Researcher: The target is a Streptomyces protein containing a MaoC family dehydratase N-terminal domain, with this sequence: MPRKEIVGYQLPGFSVVVERDPLRFFARTIGDLRPVCHEPAAAHAAGYPDLLVPPTYLFSLEMRRPDAYRALALLGANLRSALHAGETFTYHRQCFAGDRLDFDLKITDYTEKREGKLGLLQRTATVTRLGKPVAELTNVLAVKWDGAA

The starting minibinder is: RTRRLRNVKALSLGDIYIPPDPENPDQDIEVDEDDDDNVTLSYRLAGILVTITYVDASDNPAVRALLALADRQ

Co-folded model of the target and the binder:
Amino acid sequence: MPRKEIVGYQLPGFSVVVERDPLRFFARTIGDLRPVCHEPAAAHAAGYPDLLVPPTYLFSLEMRRPDAYRALALLGANLRSALHAGETFTYHRQCFAGDRLDFDLKITDYTEKREGKLGLLQRTATVTRLGKPVAELTNVLAVKWDGAA
Amino acid sequence: RTRRLRNVKALSLGDIYIPPDPENPDQDIEVDEDDDDNVTLSYRLAGILVTITYVDASDNPAVRALLALADRQ
Repeated sequence: MPRKEIVGYQLPGFSVVVERDPLRFFARTIGDLRPVCHEPAAAHAAGYPDLLVPPTYLFSLEMRRPDAYRALALLGANLRSALHAGETFTYHRQCFAGDRLDFDLKITDYTEKREGKLGLLQRTATVTRLGKPVAELTNVLAVKWDGAA
Repeated sequence: RTRRLRNVKALSLGDIYIPPDPENPDQDIEVDEDDDDNVTLSYRLAGILVTITYVDASDNPAVRALLALADRQ
């Protein structure tokens, strides 16, 4: 399969319920110590139904899918030769602990640079809650190919 | 319109949080506002470019504060 034919590939749907303790751990890891991300009472006092999800956490949730690197496997790429190069988040609604989030992931672009030595694989997830838009997540993986054209 | 916050170590404005990046402790944060009031910010964290867009942000106080802060620089 020509590598560009991966564009349009749809992964199976993936759902997760946002849990407090993994959210707290993520927030602490990135240095986000705001009480609304850690203490339910503080979140409630701010008018939130539960802990506020930090903006970049949705990508870590999407990566919990068991098939997160299936597109690399379809390309014949070595996982050790791929690096995350960029993350884009487009938010329509905030989300919170307790939410059930649905992720639909699709390969939306593939380009090559450096005479085919570098592939840029773009993956876009649509995140919904009860059928309503929450966010779109776009990830770019940089794939190093072994010098062969 | 593109604006820039200079020498940012970390930023916390309401719902907006930009973590410190030990690899780039004084980075510039690019902030772009388009004609539909979508506001995009971009920063680096551990070698990864992170871009966040807030759709139709005219009534988002944190985003308005971010733009005001950027305008002063």

Where do they meet?

Modeller: Every structure and binding effect here is computed, not measured. The binder strand spanning Leu49 to Thr53 pairs, backbone to backbone, with the target strand from Glu87 to Tyr91, and binder Val55 extends the pairing. Nearby, binder residues 14 to 19 meet the target's Ile30 to Arg34, Tyr48 and Gln94. We compare each mutant with the reference, the best design so far.

Researcher: How do you rate leucine in place of the binder's Ser12 for affinity?

Modeller: Negative, by prediction. Ser12, on a binder strand, only grazes target Arg34. With leucine the complex cannot be placed reliably, so crowding by the larger side chain is only a guess.

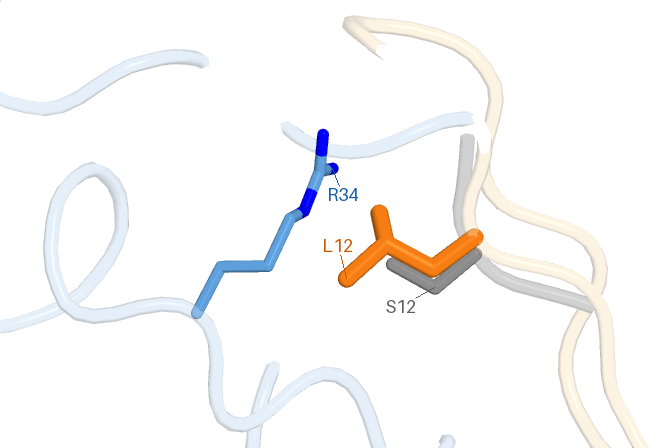
Leucine replacing Ser12 near Arg34, with the old side chain gray, the new one orange and the target blue. Each close-up shows one of several predicted models, with close polar atoms joined by dashes; the text follows the consensus of the predictions, so the two can differ.

Researcher: Characterise the effect of phenylalanine in place of Asp15, with leucine in place of Thr53.

Modeller: Very unfavourable: predicted binding suffers badly. In the reference, loop residue Asp15 hydrogen-bonds to target Tyr48 and Gln94, while Thr53 lies against target Thr90. Phenylalanine cannot make those bonds, and leucine generally suits a strand less than threonine, but the mutant's pose is too uncertain to blame either.

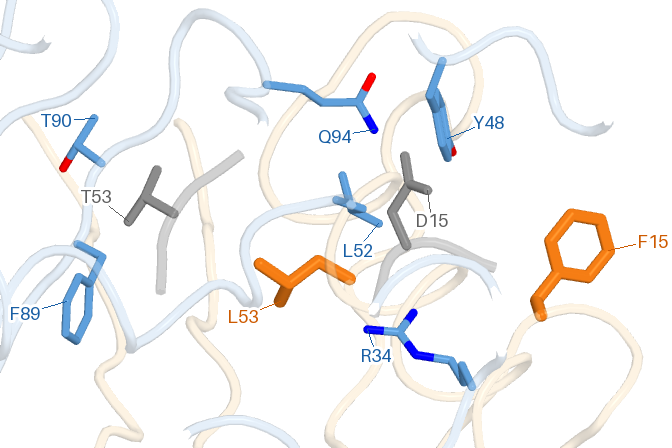
Phe15 and Leu53, laid onto the reference pose, with target Arg34, Tyr48, Thr90 and Gln94.

Researcher: Is valine in place of Ile48, with arginine in place of Leu49, harmful or helpful?

Modeller: Helpful, the prediction suggests, and this mutant becomes the reference. Both sit on the pairing strand. Valine rests against target Gly86 as isoleucine does, and arginine keeps the backbone bonding to target Glu87. A positive charge may suit that acidic neighbour, but no salt bridge appears, and the unchanged contacts don't explain the gain.

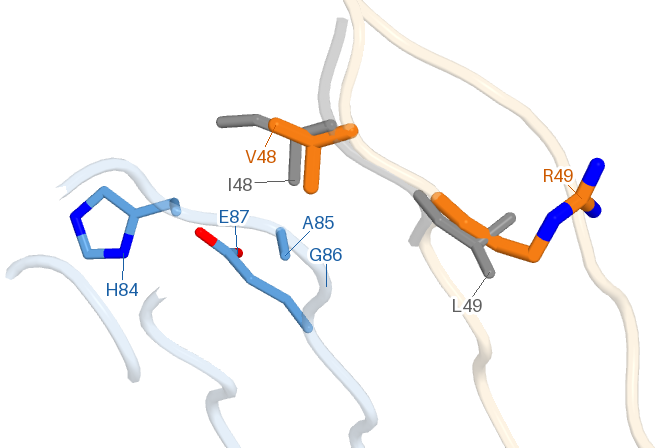
Val48 and Arg49 beside target His84 to Glu87.

Researcher: Does alanine in place of Ser12 damage the interface?

Modeller: No, it is predicted to benefit binding, and we carry it forward. The faint touch on target Arg34 becomes real packing, although binder Asp15 loses its hydrogen bond to target Tyr48. A methyl group may settle against arginine more comfortably than a hydroxyl that needs a partner.

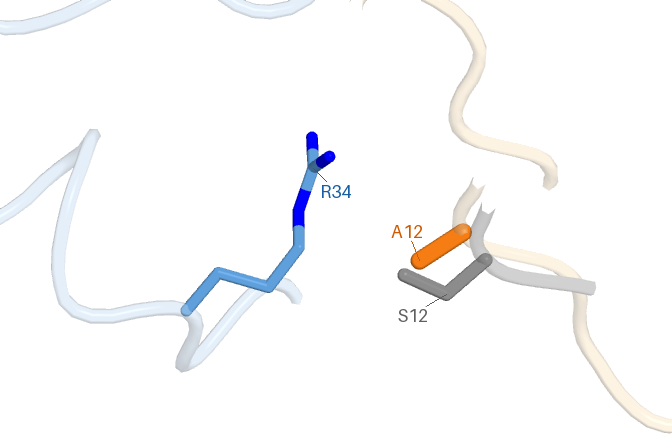
Alanine replacing Ser12 next to target Arg34.

Researcher: Should I prioritize arginine in place of Pro20, serine in place of Thr51 and proline in place of Tyr54?

Modeller: No particular reason; predicted binding is about the same, so the reference stands. Position 20, in a loop, gives up a marginal contact with target Ile30. Ser51 keeps the strand pairing and the contact with target Thr88. Pro54 still brushes target Tyr91, but no longer Pro55. One end of the strand gains a backbone bond, from binder Arg49 to target Ala85, while the other loses that from binder Val55 to Tyr91, perhaps because proline distorts it. These shifts may cancel.

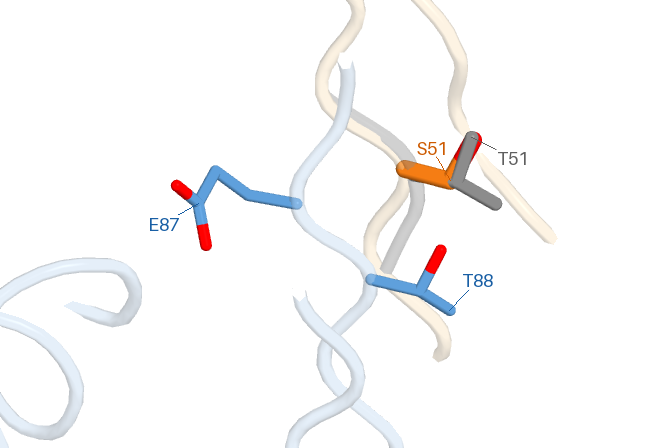
Serine replacing Thr51 opposite target Glu87 and Thr88.

Researcher: Rate leucine in place of both Ala12 and Ile52.

Modeller: Strongly negative, as modelled. Leu12 still reaches target Arg34. On the pairing strand, Ile52 nestles among target Pro55, Phe89 and Tyr91, whereas leucine loses Pro55, and binder Val55 stops packing against Tyr91. Isoleucine's branch near the backbone may fit this hydrophobic patch better, but Leu12 also fares poorly alone, so either could be responsible.

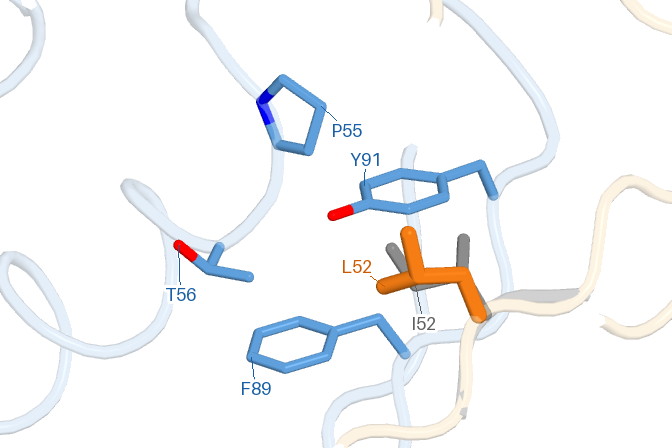
Leucine replacing Ile52 among target Pro55, Thr56, Phe89 and Tyr91.

Researcher: What is the effect of isoleucine in place of Asp15, with aspartate in place of Tyr17?

Modeller: Unfavourable: computed binding drops sharply. Ile15 loses the hydrogen bond to target Gln94 and only skims target Pro55. Tyr17, on a short strand, lies along target Ile30, Gly31 and Asp32 and bonds to their backbone; aspartate instead bonds to target Thr56 and touches Ile30, Pro54 and Pro55. Binder Ala12 also leaves Arg34. The segment seems to shift, possibly because Asp17 avoids the like charge of Asp32, and the new contacts don't compensate.

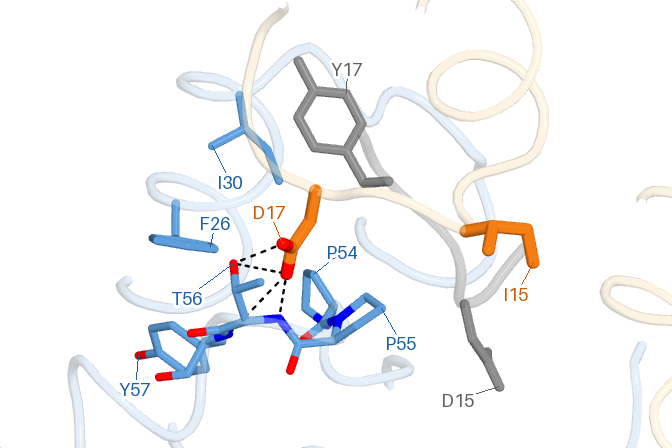
Asp17 and Ile15, with the old binder laid onto the new pose, and target Ile30, Pro54, Pro55 and Thr56.

Researcher: Would glutamate in place of Ala12 help or harm?

Modeller: Harm, and greatly, in the prediction. One might expect a salt bridge with target Arg34, but glutamate merely lies against it. Binder Tyr17 trades target Ile30 for Pro55, and binder Ile52 loses Pro55. The longer, charged side chain probably disturbs how the binder sits.

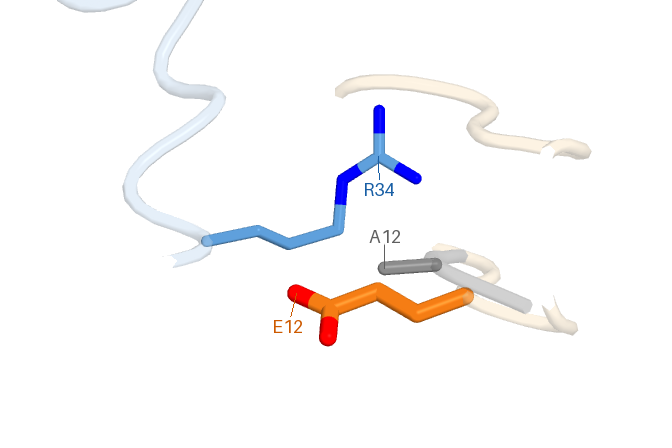
Glutamate replacing Ala12 beside target Arg34.

Researcher: Can you tell me whether proline in place of Leu13, with isoleucine in place of both Val48 and Val50, damages the interface?

Modeller: Yes, binding is expected to suffer. Proline loses a slight contact with target Arg34 and removes a backbone NH from a strand. Ile48 still meets target Gly86, but position 50 moves from the ring of target Phe89 to Glu87, and binder Ile52 loses Tyr91. Weaker aromatic packing is plausible, though no mutation is isolated.

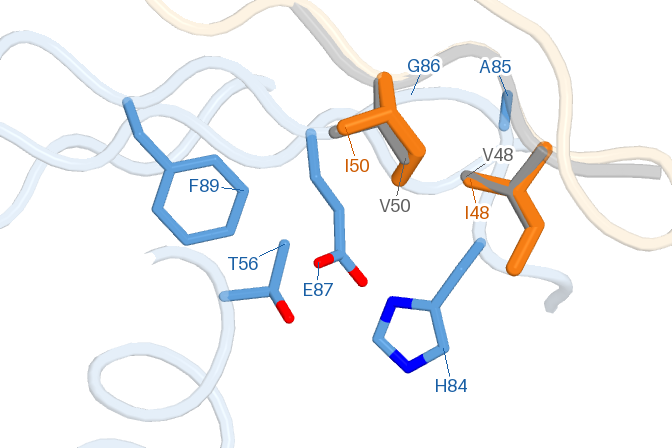
Ile48 and Ile50 alongside target His84 to Glu87 and Phe89.

Researcher: Is glutamate in place of both Ile16 and Thr53 worth prioritizing?

Modeller: No, deprioritize it; predicted binding falls steeply. Ile16 hardly reaches target Arg34, while Glu16 hydrogen-bonds to target Thr56. Glu53 keeps the strand pairing and adds a bond to target Thr90. However, binder Tyr17 loses its bond to Ile30, and binder Val55 its packing against Tyr91. The added bonds may not repay the cost of pulling charges from water and removing strand-favouring residues.

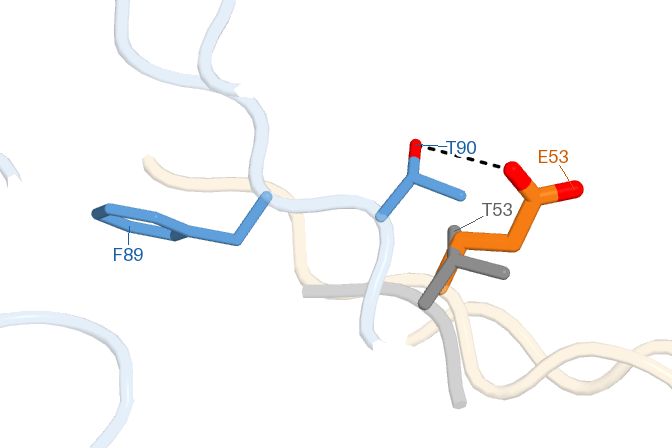
Glutamate replacing Thr53 by target Phe89 and Thr90.

Researcher: How would you rate arginine in place of Pro20, serine in place of Thr51 and leucine in place of Ala70?

Modeller: Positive for predicted affinity, making this the reference. Arg20 drops the faint contact with target Ile30, and Ser51 keeps its backbone bonds but leaves target Thr88. Binder Arg49 again bonds to target Ala85, this time with the pairing at Val55 intact. Position 70, in the binder's helix, has no lasting target contact before or after. Leucine might stabilise the fold, but the gain could equally come from the other mutations acting without Pro54.

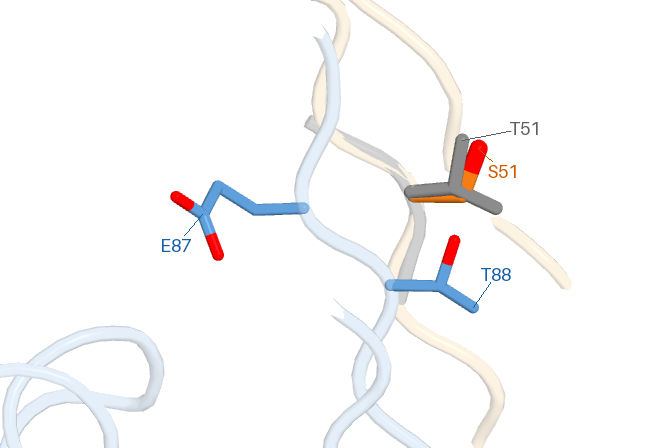
Ser51 in place of threonine, with target Glu87 and Thr88.

Researcher: Characterise serine in place of Tyr17, with alanine in place of Ser51.

Modeller: Favourable: modelled binding improves, and both are carried forward. Serine gives up tyrosine's broad contact with target Ile30 to Asp32 and hydrogen-bonds to Asp32, a natural partner for a hydroxyl. Ala51 preserves the backbone bonds to target Glu87 and Phe89. The ring is evidently dispensable here, though neither mutation can take sole credit.

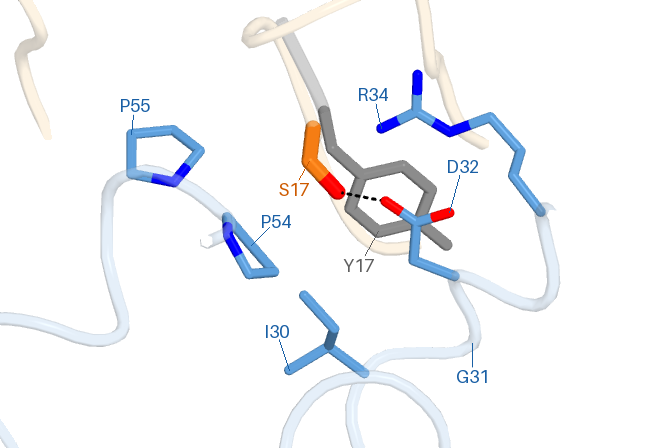
Serine replacing Tyr17 near target Ile30, Gly31 and Asp32.

Researcher: Is lysine in place of both Ala51 and Val55 harmful or helpful?

Modeller: Harmful, according to the prediction. Both keep their backbone bonds. Lys51 adds contact with target Thr88, and Lys55, in the loop just past the strand, adds Thr90 to valine's Tyr91 and His92. With nothing lost, the contacts don't explain the decline; long, flexible side chains may cost more to immobilise than they return.

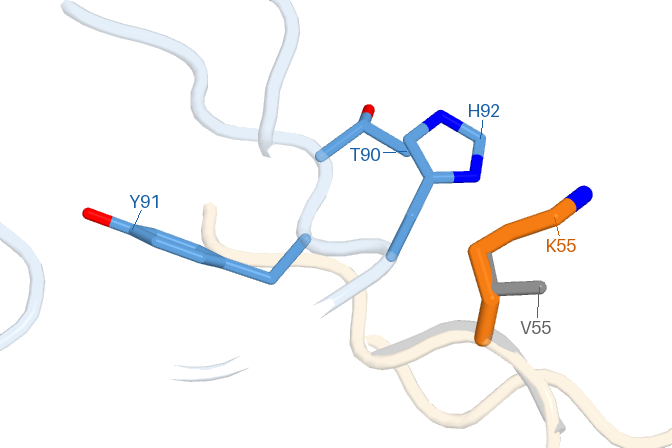
Lysine replacing Val55 beside target Thr90, Tyr91 and His92.

Researcher: Does glycine in place of Ala12, with methionine in place of Tyr43, damage binding?

Modeller: Yes, severely, as computed. Glycine loses the packing against target Arg34, and Met43, on another binder strand, loses tyrosine's light touch on target Thr56. Binder Asp15 gains bonds to Arg34 and Tyr48 but no longer rests against Gln94, and binder Val55 loses its packing with Tyr91. Glycine may loosen its strand, or the fold may need that tyrosine.

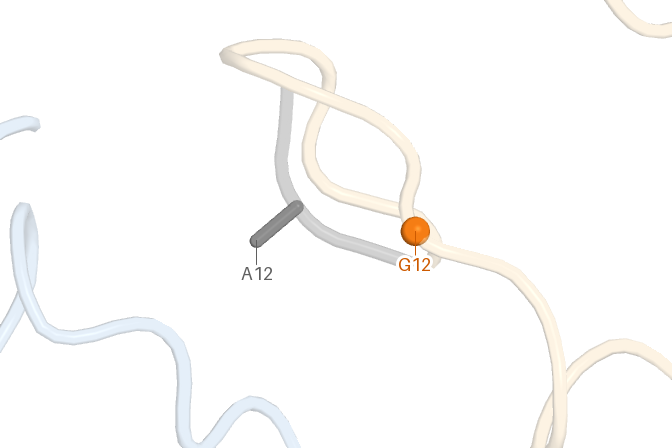
Glycine replacing Ala12, with the old binder laid onto the new pose and no target residue near enough to draw.

Researcher: Should I prioritize glutamine in place of Arg49?

Modeller: There is no particular reason; predicted binding is essentially unchanged, and we keep arginine. Glutamine retains the backbone bonding to target Glu87 but not to Ala85. Neither that extra bond nor the positive charge seems essential.

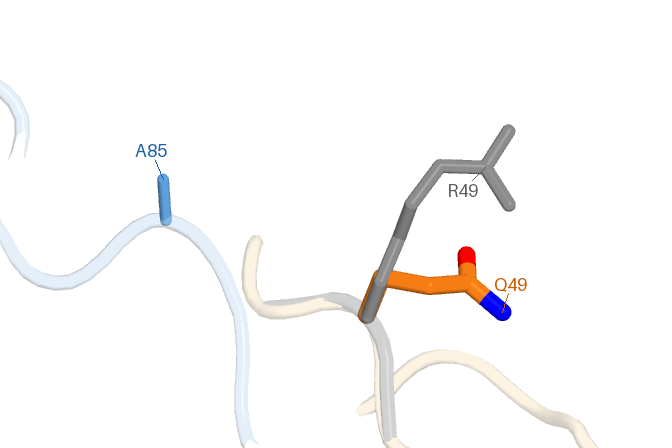
Glutamine replacing Arg49 near target Ala85.

Researcher: Rate isoleucine in place of Val55 for affinity.

Modeller: Negative, most likely, going by the prediction. Isoleucine keeps the backbone bond to target Tyr91 but exchanges His92 for Thr90, and binder Ile52 loses Tyr91. One extra carbon seems enough to upset the fit, consistent with the lysine mutant.

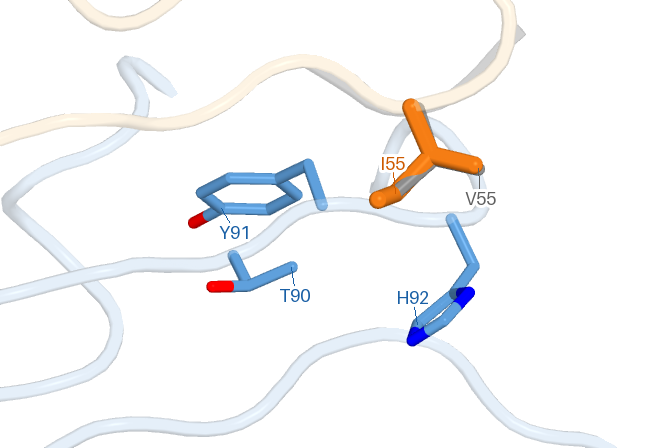
Isoleucine replacing Val55 against target Thr90, Tyr91 and His92.

Researcher: Which design comes out best?

Modeller: The one carrying Ala12, Ser17, Arg20, Val48, Arg49, Ala51 and Leu70. Its modelled interface is confident, and it is predicted to bind far better than the starting design: RTRRLRNVKALALGDISIPRDPENPDQDIEVDEDDDDNVTLSYRLAGVRVAITYVDASDNPAVRALLALLDRQ

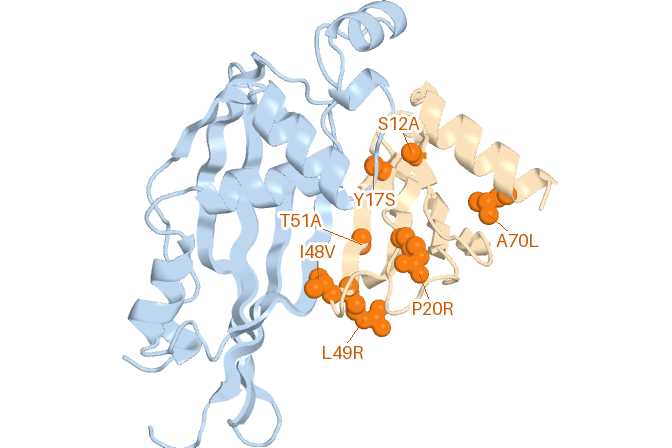
The final complex, with the target pale blue, the binder pale orange and side chains that differ from the start as orange spheres.

Researcher: What does this target want from a binder?

Modeller: The predictions favour a strand paired with target Ala85 to Tyr91. Binder positions 49 and 51 work mainly through their backbone, so arginine or glutamine serves at 49 and a small residue at 51. Compact, branched side chains supply the packing: Val48 against target His84 and Gly86, Ile52 against Pro55, Phe89 and Tyr91, Thr53 against Thr90, and Val55 against Tyr91 and His92.

At the neighbouring patch, they favour alanine at binder position 12 against target Arg34, with Gly14 bonding to the same arginine, Asp15 by Gln94, Ser17 bonding to Asp32 and Pro19 against Ile30.

They disfavour large side chains at 12 and anything bigger than valine at 55. Less certainly, since these come in combination, they argue against glycine at 12, hydrophobic residues at 15, acidic ones at 16, 17 or 53, and leucine at 52 or 53. Added contacts alone are no guarantee of better predicted binding.